# Shaping a minibinder against an archaeal zinc-ribbon protein

The target is a zinc-ribbon domain-containing protein from an unclassified Candidatus Bathyarchaeota organism, possibly just one domain of it.

Target sequence: MVNLLSRDVLDYVAVRNPELEWGYEPTGEMSVVIRKRGLLGSRAKKYIFDEIGSYVLRLLDGKRTLREVAHMLASTRGMNIEEAERALVKYVEKLKERGLISLLPHKAVKTCVSCGAEIPSNAFYCPYCGAKQP

Starting binder, 89 residues: NRRRERARRLIREFAQKFFEIMELLELGEFDEAEELLMEFYRRIRRKLPPEDRKRLEKVFEIFKLNIIEARREYLREERRRRRRRRRRQ

Predicted starting complex, target first:
């Protein structure tokens, strides 16, 4: 369970952990180098992702929701959208558990029903005019 | 024209801060959101003449209402999860 506030995980944005050493193999797959500190000093271990995992990871750049990623995955790979969503959620949960990505709320906007200002989609009251939002 | 620029800068600052607070609320960081709001309030209040403080209090109240409603929503959802677990037992 990724979402404690009962929000659909597909409405979140994922971003690769920028503190990690992300790269590409000569053959095109994404890789990450993880440095672990032990009693004898630090050690580096490289993880190489398969074709589908690399495709997904390139899209986890903080610019789009997981719902959008699932649609892109389904379209590009000829998958049923429900299958793509389930597969993506499982993959993202594994990535998050391993510290490879972070889940962030989407900067979604809506229009205030009273004054027409652009406000956060989760706003209960407009910060400009004070009107309660639906 | 300098006063207009300051006013526009303050409006952008209010808007930016509101988005920051709402992001914290989305993450369930209610205490952090309150701390950010209080820090913002104290900083801005020092810059404003007394006649503008009434408007500042209204803006602050609106920001605070958003935090209150977000926390209430979280607590309602948490209670629903606990009821579902108990009934399954």
């Amino acid at each position: 369970m990724v979402n404690l506030l009962s929000r659909d995980v597909l409405d979140y944005v994922a971003v690769r952990n920028p503190e990690l050493e992300w790269g590409y193999e000569p053959t095109g797959e994404m890789s990450v180098v993880i440095r672990k500190r032990g009693l004898l000093g630090s050690r580096a271990k490289k993880y190489i992702f398969d074709e589908i995992g690399s495709y997904v990871l390139r899209l986890l750049d903080g610019k789009r929701t997981l719902r959008e990623v699932a649609h892109m995955l389904a379209s590009t790979r000829g998958m049923n959208i429900e299958e793509a969503e389930r597969a993506l959620v499982k993959y993202v949960e594994k990535l998050k558990e391993r510290g490879l990505i972070s889940l962030l709320p989407h900067k979604a906007v809506k229009t205030c029903v009273s004054c027409g200002a652009e406000i956060p989609s989760n706003a209960f009251y407009c910060p400009y005019c004070g009107a309660k939002q639906p | 024209n300098r006063r207009r620029e300051r006013a526009r800068r303050l409006i952008r600052e209010f808007a930016q801060k509101f988005f920051e607070i709402m992001e914290l609320l989305e993450l369930g960081e209610f205490d952090e959101a309150e701390e950010l709001l209080m820090e913002f309030y104290r900083r801005i209040r020092r810059k404003l003449p007394p006649e503008d403080r009434k408007r500042l209090e209204k803006v602050f109240e609106i920001f605070k209402l958003n935090i209150i409603e977000a926390r209430r929503e979280y607590l309602r959802e948490e209670r629903r999860r606990r009821r579902r677990r108990r009934r399954r037992q």

The site is the target's stretch from Ile119 to Gly130, rich in prolines and aromatic rings, plus nearby Lys107 and Val109. The binder meets it with its first and third helices.

All structures and outcomes here are computed, and none has been confirmed by experiment. Each step changes the template, meaning the best design so far.

## Step 1: L65M, E77D, R81I

In the binder's third helix, Leu65 rests against target Tyr125, while Glu77 and Arg81 make no lasting contact. Predicted affinity holds level, and the template stays.

Met65 still meets Tyr125, suggesting that one flexible, oily side chain can replace another here. Asp77 and Ile81 remain off the target, though binder Glu73 now reaches its Phe124.

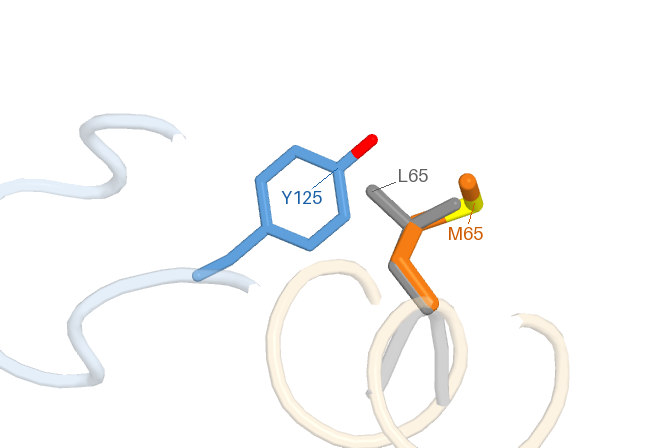
L65M beside target Tyr125, with the old side chain gray, the new one orange and target residues blue. Dashes in these pictures mark polar contacts in a single prediction; the text goes by what most predictions agree on, which may be fewer bonds.

## Step 2: E69F

Binder Glu69, also in helix three, lies against target Phe124. With phenylalanine there, predicted binding is weaker, so the change is dropped.

The new ring touches both Phe124 and Tyr125, and binder Ala15 settles against target Tyr128. These added contacts don't explain the loss.

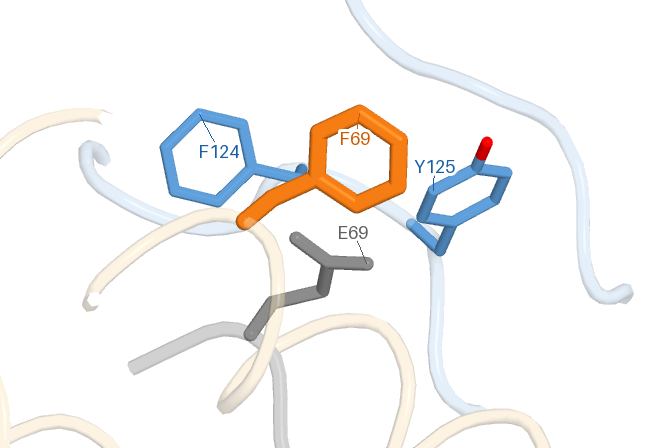
E69F with target Phe124 and Tyr125.

## Step 3: M22E

Met22, in the binder's first helix, nestles against target Pro120 and Asn122 and hydrogen-bonds to the latter through backbone. The change is predicted to be very harmful and is discarded.

No reliable binding arrangement emerges. Glutamate has the same backbone, so the likely trouble is a charge where a nonpolar side chain covered the proline.

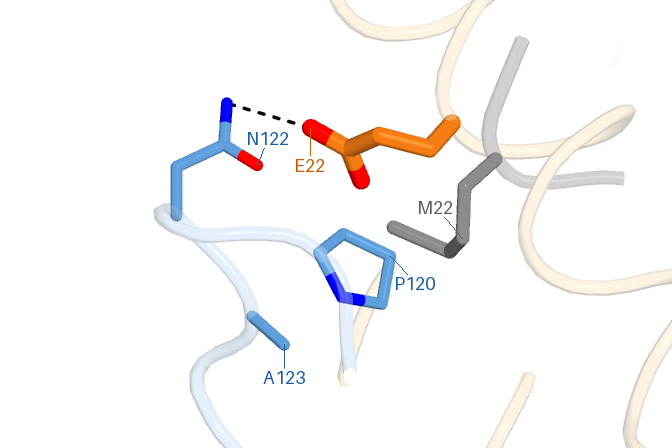
M22E near target Pro120, Asn122 and Ala123.

## Step 4: F18Y, M22K, E23R, I62M

Binder Phe18 contacts target Pro120, Ala123 and Pro127, next to Met22. Glu23 forms a salt bridge with target Lys107, and Ile62 leans on target Tyr125 and Gly130. Predicted affinity falls sharply, leaving the template as it was.

The binder's placement becomes uncertain. Another charge at 22 is a suspect, as is arginine facing Lys107, but the four effects can't be separated.

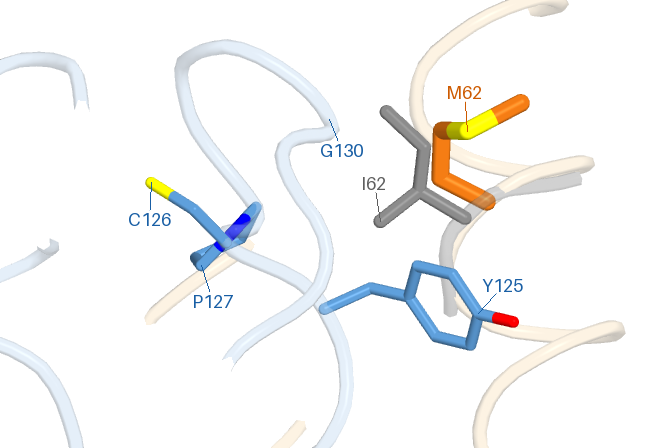
I62M, overlaid on the template's pose, with target Tyr125, Pro127 and Gly130.

## Step 5: L27I, A70D, R81F

Binder Ala70 grazes target Phe124, while Leu27 and Arg81 have no regular partner on the target. This variant comes out far behind in the prediction and is set aside.

It finds no dependable pose. Aspartate, a charged and poor helix former, may sit badly beside Phe124, though no change is tested alone.

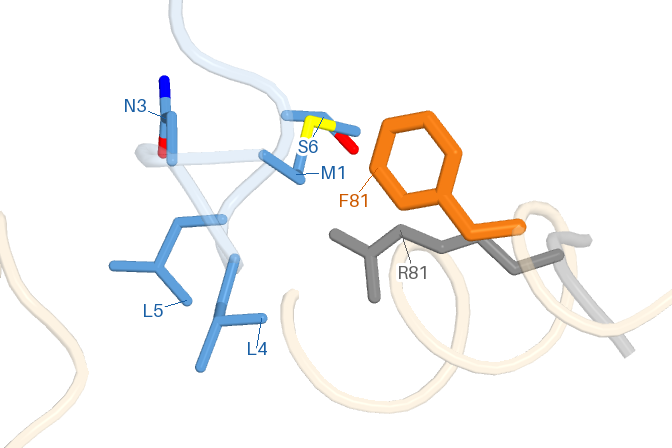
R81F, overlaid on the template's pose, near target Met1 and Asn3 through Ser6.

## Step 6: F19M

In helix one, binder Phe19 covers target Val109, Ile119 and Pro120. Methionine is predicted to be harmless but no improvement, so phenylalanine stays.

The binder shifts, and Met19 keeps only the Pro120 contact. Apparently this spot can do without an aromatic ring.

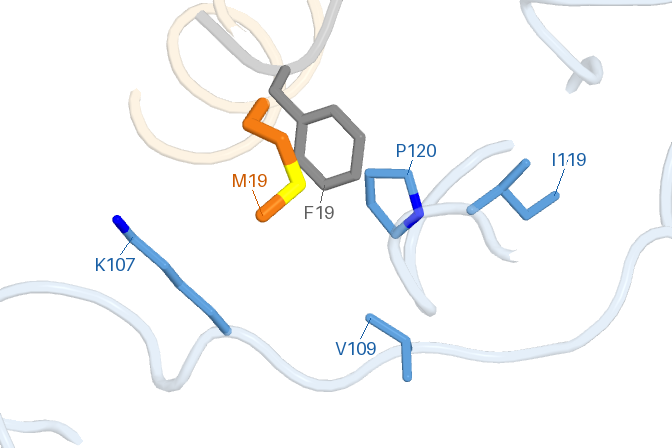
F19M with target Lys107, Val109, Ile119 and Pro120.

## Step 7: E77N

Binder Glu77 has no consistent contact with the target. The modelled interaction is essentially unchanged, and the template is kept.

Asn77 finds no partner either, which probably explains why removing the charge matters so little in this pose.

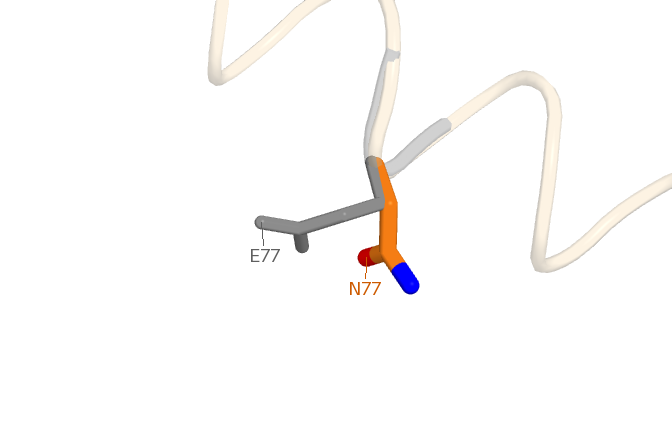
E77N, with no target residue close enough to draw.

## Step 8: E26D, L65F, N66D, R81M

Binder Glu26 hydrogen-bonds to target Asn122. Leu65 and Asn66 both touch target Tyr125, with Asn66 also hydrogen-bonding to the backbone of Phe124 and Tyr125. Arg81 is uninvolved. Predicted binding is much weaker, and none of these changes survives.

The complex can't be modelled with confidence. Aspartate lacks asparagine's side-chain hydrogen-bond donor, making N66D a plausible but unproven cause.

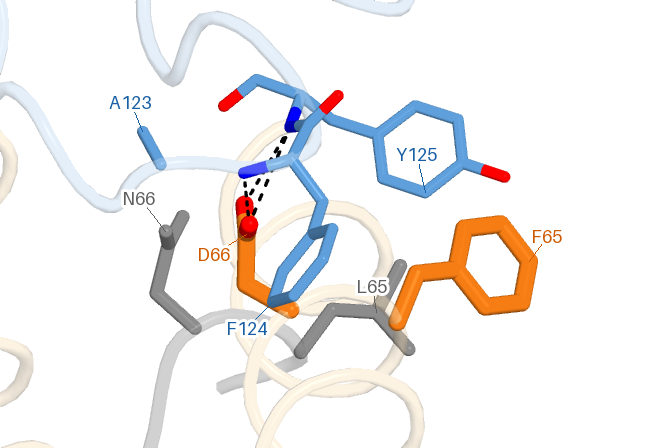
N66D and L65F beside target Ala123, Phe124 and Tyr125.

## Step 9: F18Y, F19L, E26Q

The binder's two phenylalanines flank target Pro120, and Glu26 holds its hydrogen bond to target Asn122. The modelled interaction gets far weaker, so the template stands.

No convincing pose remains. F18Y also featured in step 4, hinting that a hydroxyl fits poorly among the prolines, but other changes accompany it both times.

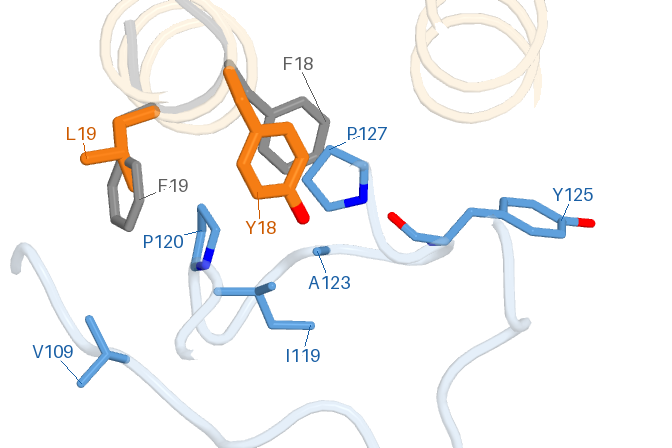
F18Y and F19L, overlaid on the template's pose, around target Val109, Ile119, Pro120, Ala123 and Pro127.

## Step 10: I62A

Binder Ile62, in helix three, spans target Tyr125 and Gly130. Predicted affinity falls, and isoleucine is retained.

Ala62 touches Pro127 instead of either former partner. A methyl group is probably too small to cover this surface.

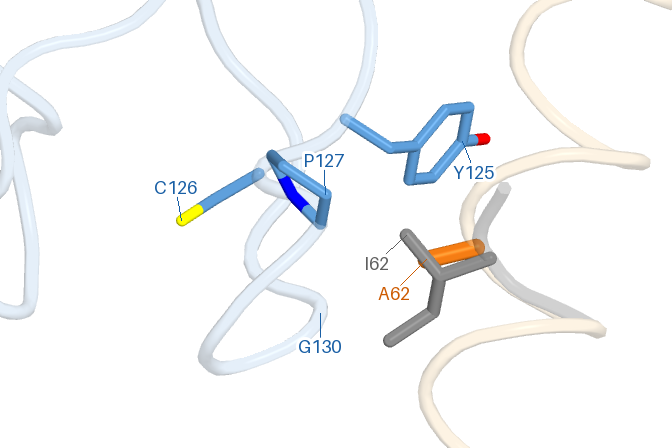
I62A with target Tyr125, Cys126, Pro127 and Gly130.

## Step 11: A15E, E26F, R81K

Binder Ala15 brushes target Tyr128, Glu26 bonds to target Asn122, and Arg81 stays clear. The set is neutral in the prediction and isn't adopted.

Glu15 lies against Tyr128 and hydrogen-bonds to it. Phe26 trades Asn122 for target Tyr12 and Pro105, the latter also reached by binder Glu23, while Lys81 touches nothing steadily. The Glu26 bond seems replaceable, though the gains may mask its loss.

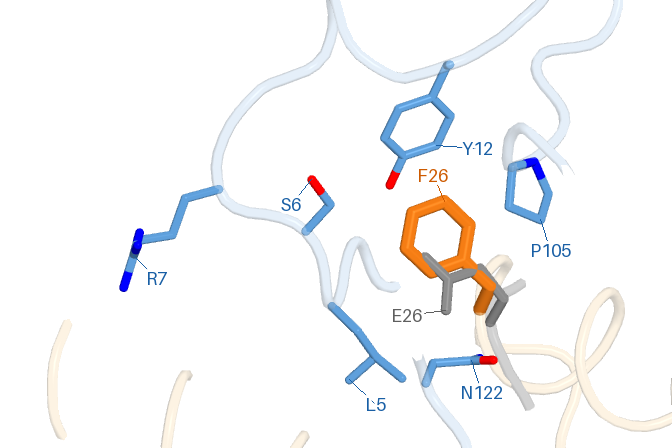
E26F among target Tyr12, Pro105 and Asn122.

## Step 12: E26G, R72K, Y74W

Binder Glu26 has its bond to target Asn122, while Arg72 and Tyr74, in helix three, make no stable target contact. Predicted affinity rises, and this variant becomes the template.

The binder repositions and engages the target's helices. Trp74 meets target Met72, Leu27 meets His71, Arg81 meets Tyr55, and Arg88 forms a salt bridge with Glu51. Gly26 only skims target Glu68 and Asn122, and binder Lys72 stays free. Trimming position 26 may make room while tryptophan supplies a broad nonpolar face, but the credit belongs to the set.

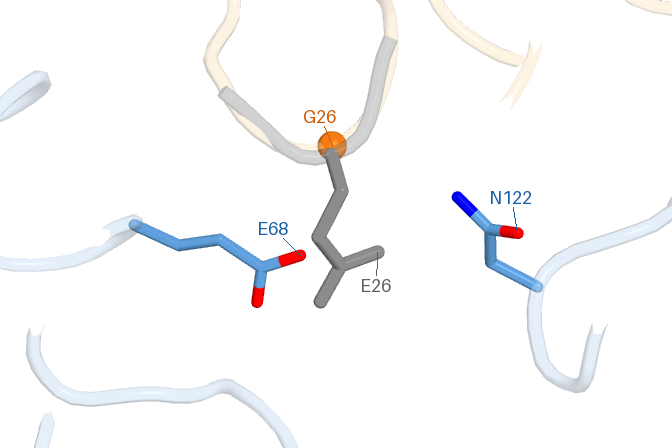
E26G between target Glu68 and Asn122.

## Step 13: F63M

In the new template, binder Phe63 only just reaches target Pro127. The change is predicted to be harmful and is not kept.

Met63 loses touch with the target, and the binder moves. Ala15 gains target Tyr128, but Leu27, Trp74 and Arg81 let go of target His71, Met72 and Tyr55. The ring may therefore support the binder's shape or orientation more than it grips the target.

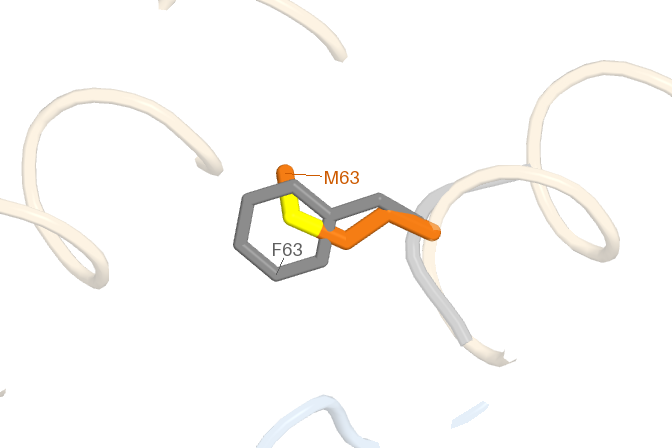
F63M, with no target residue near enough to show.

## Step 14: E35R, L65A, R81T, R85G

Binder Glu35, in helix two, makes no steady target contact. Leu65 touches target Tyr125, Arg81 lies on target Tyr55, and Arg85, in the tail, grazes target Glu51. The variant comes out ahead in the prediction, and all four changes enter the template.

Ala65 keeps Tyr125, which binder Glu69 now shares, and Thr81 adds target Thr76 to Tyr55. Arg35 stays away, Gly85 still grazes Glu51, and Arg88 loses its salt bridge. Smaller side chains may allow a closer fit, although no single change is isolated.

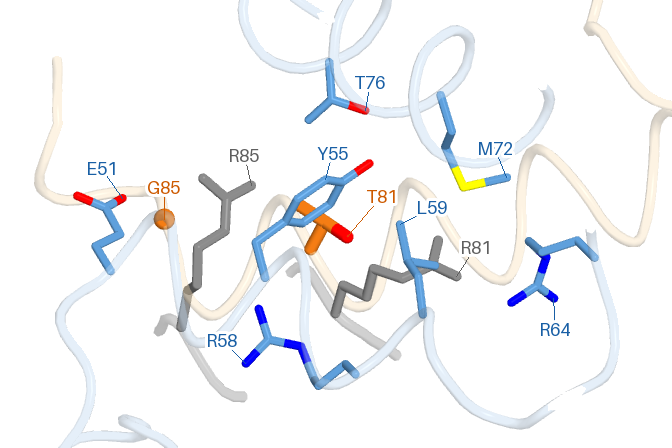
R81T and R85G near target Glu51, Tyr55, Arg58 and Thr76.

## Step 15: E29R, A65Q, E69D, E73P

Binder Glu29 and Glu73 lightly touch target His71 and Phe124, respectively. Ala65 contacts target Tyr125, and Glu69 both Phe124 and Tyr125. The modelled interaction gets weaker, so the template carries on.

Gln65 and Asp69 keep those partners, and Asp69 adds a hydrogen bond to Tyr125. However, Arg29 and Pro73 disengage, the pose moves, and binder Leu27 loses target Arg67. Proline may distort helix three, outweighing the new bond.

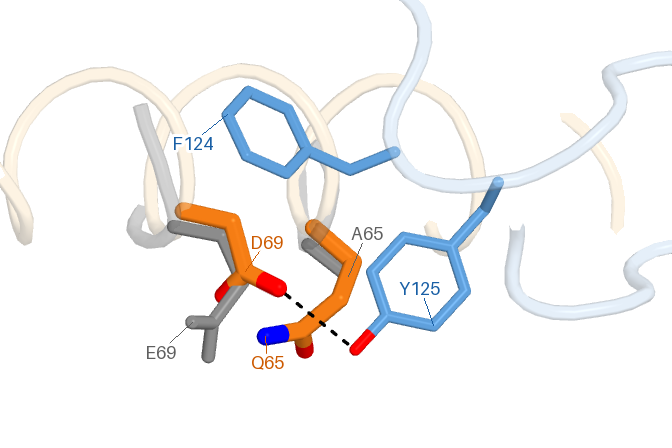
E69D and A65Q with target Phe124 and Tyr125.

## Step 16: A15I, N66L, E78P

Binder Asn66 hydrogen-bonds to the target backbone at Phe124 and Tyr125. Ala15 marginally contacts target Tyr128, as Glu78 does target Ser75 and Thr76. Predicted affinity falls steeply, and the changes are abandoned.

The model offers no trustworthy placement. Leucine's side chain cannot hydrogen-bond, and proline tends to break helices, so either could be responsible.

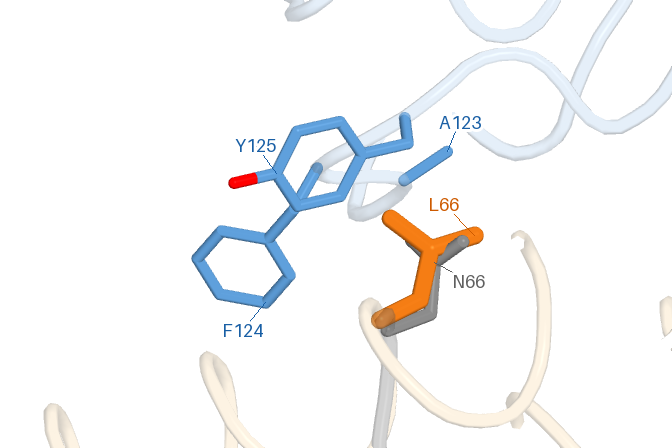
N66L, overlaid on the template's pose, beside target Ala123, Phe124 and Tyr125.

## Step 17: F18P, L27V, E29D, E69K

Binder Phe18 sits among target Pro120, Ala123 and Pro127, and Leu27 against target Arg67, Glu68 and His71. Glu29 skims His71, while Glu69 contacts target Phe124 and Tyr125. Predicted binding is far weaker, and the template is unchanged.

No pose is well supported. Proline at 18 removes a central ring and probably disrupts helix one, though the other changes may contribute.

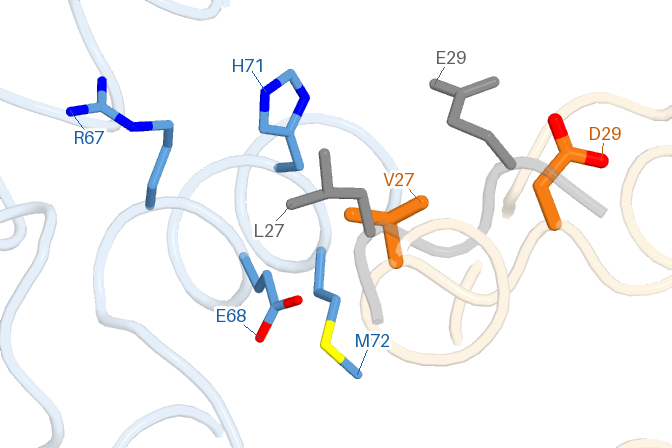
L27V and E29D near target Arg67, Glu68, His71 and Met72.

## Step 18: R84I

Arg84, in the binder's tail, contacts target Tyr24 and Gly28 and lies close to the like-charged target Arg58. The change is predicted to be helpful and joins the template.

Ile84 rests against Arg58 itself. It likely relieves the repulsion while offering a nonpolar surface to that arginine's hydrocarbon stem.

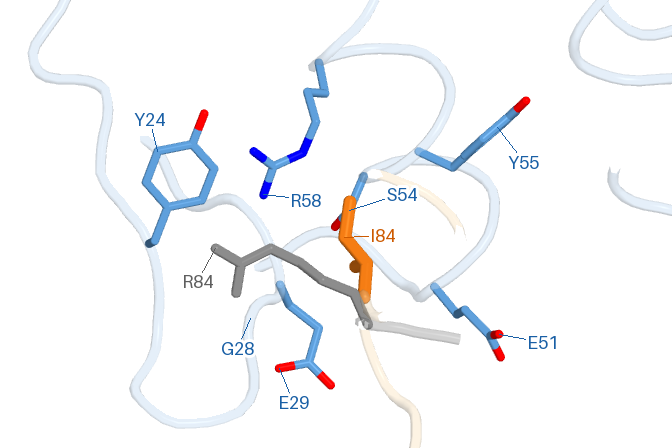
R84I with target Tyr24, Gly28 and Arg58.

## What this target wants

The step 18 design is the overall best, with a confidently modelled interface and much stronger predicted binding than the start. It carries E26G, E35R, L65A, R72K, Y74W, R81T, R84I and R85G.

Final binder: NRRRERARRLIREFAQKFFEIMELLGLGEFDEAERLLMEFYRRIRRKLPPEDRKRLEKVFEIFKANIIEARKEWLREERRTRRIGRRRQ

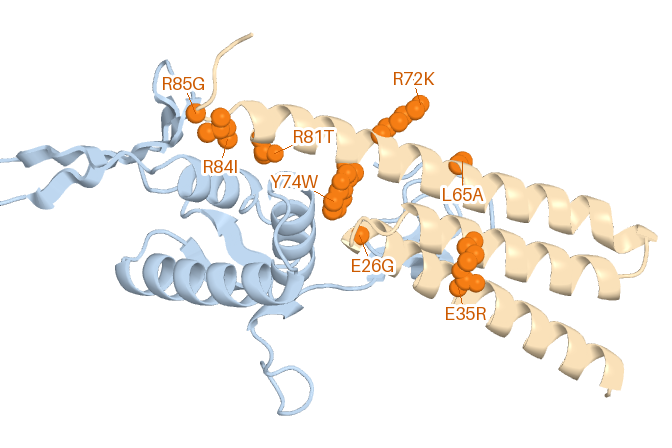
The final complex, with the target pale blue, the binder pale orange and side chains that differ from the start as orange spheres.

Around the target's prolines, the predictions favor nonpolar binder residues: Phe18, Met22, phenylalanine or methionine at 19, and the bulk of Ile62, with Phe63 apparently supporting the pose. Along target Phe124 and Tyr125, they favor Asn66 for backbone hydrogen bonds and glutamate over phenylalanine at 69, while alanine suffices at 65.

They also favor reaching the target's helices. Binder Leu27 and Trp74 give nonpolar cover to target His71 and Met72, Thr81 meets Tyr55, and uncharged Ile84 suits Arg58. At the edge, binder Glu78 hydrogen-bonds to target Ser75, Gly85 pairs its backbone with Thr27, and Arg86 forms a salt bridge with Glu51.

The predictions argue against a charge at 22, shrinking 62, and positive charge near target Arg58, where binder Arg80 still sits. Replacing Phe18 or Asn66 and putting proline in a helix also look risky, though that evidence comes only from combined changes.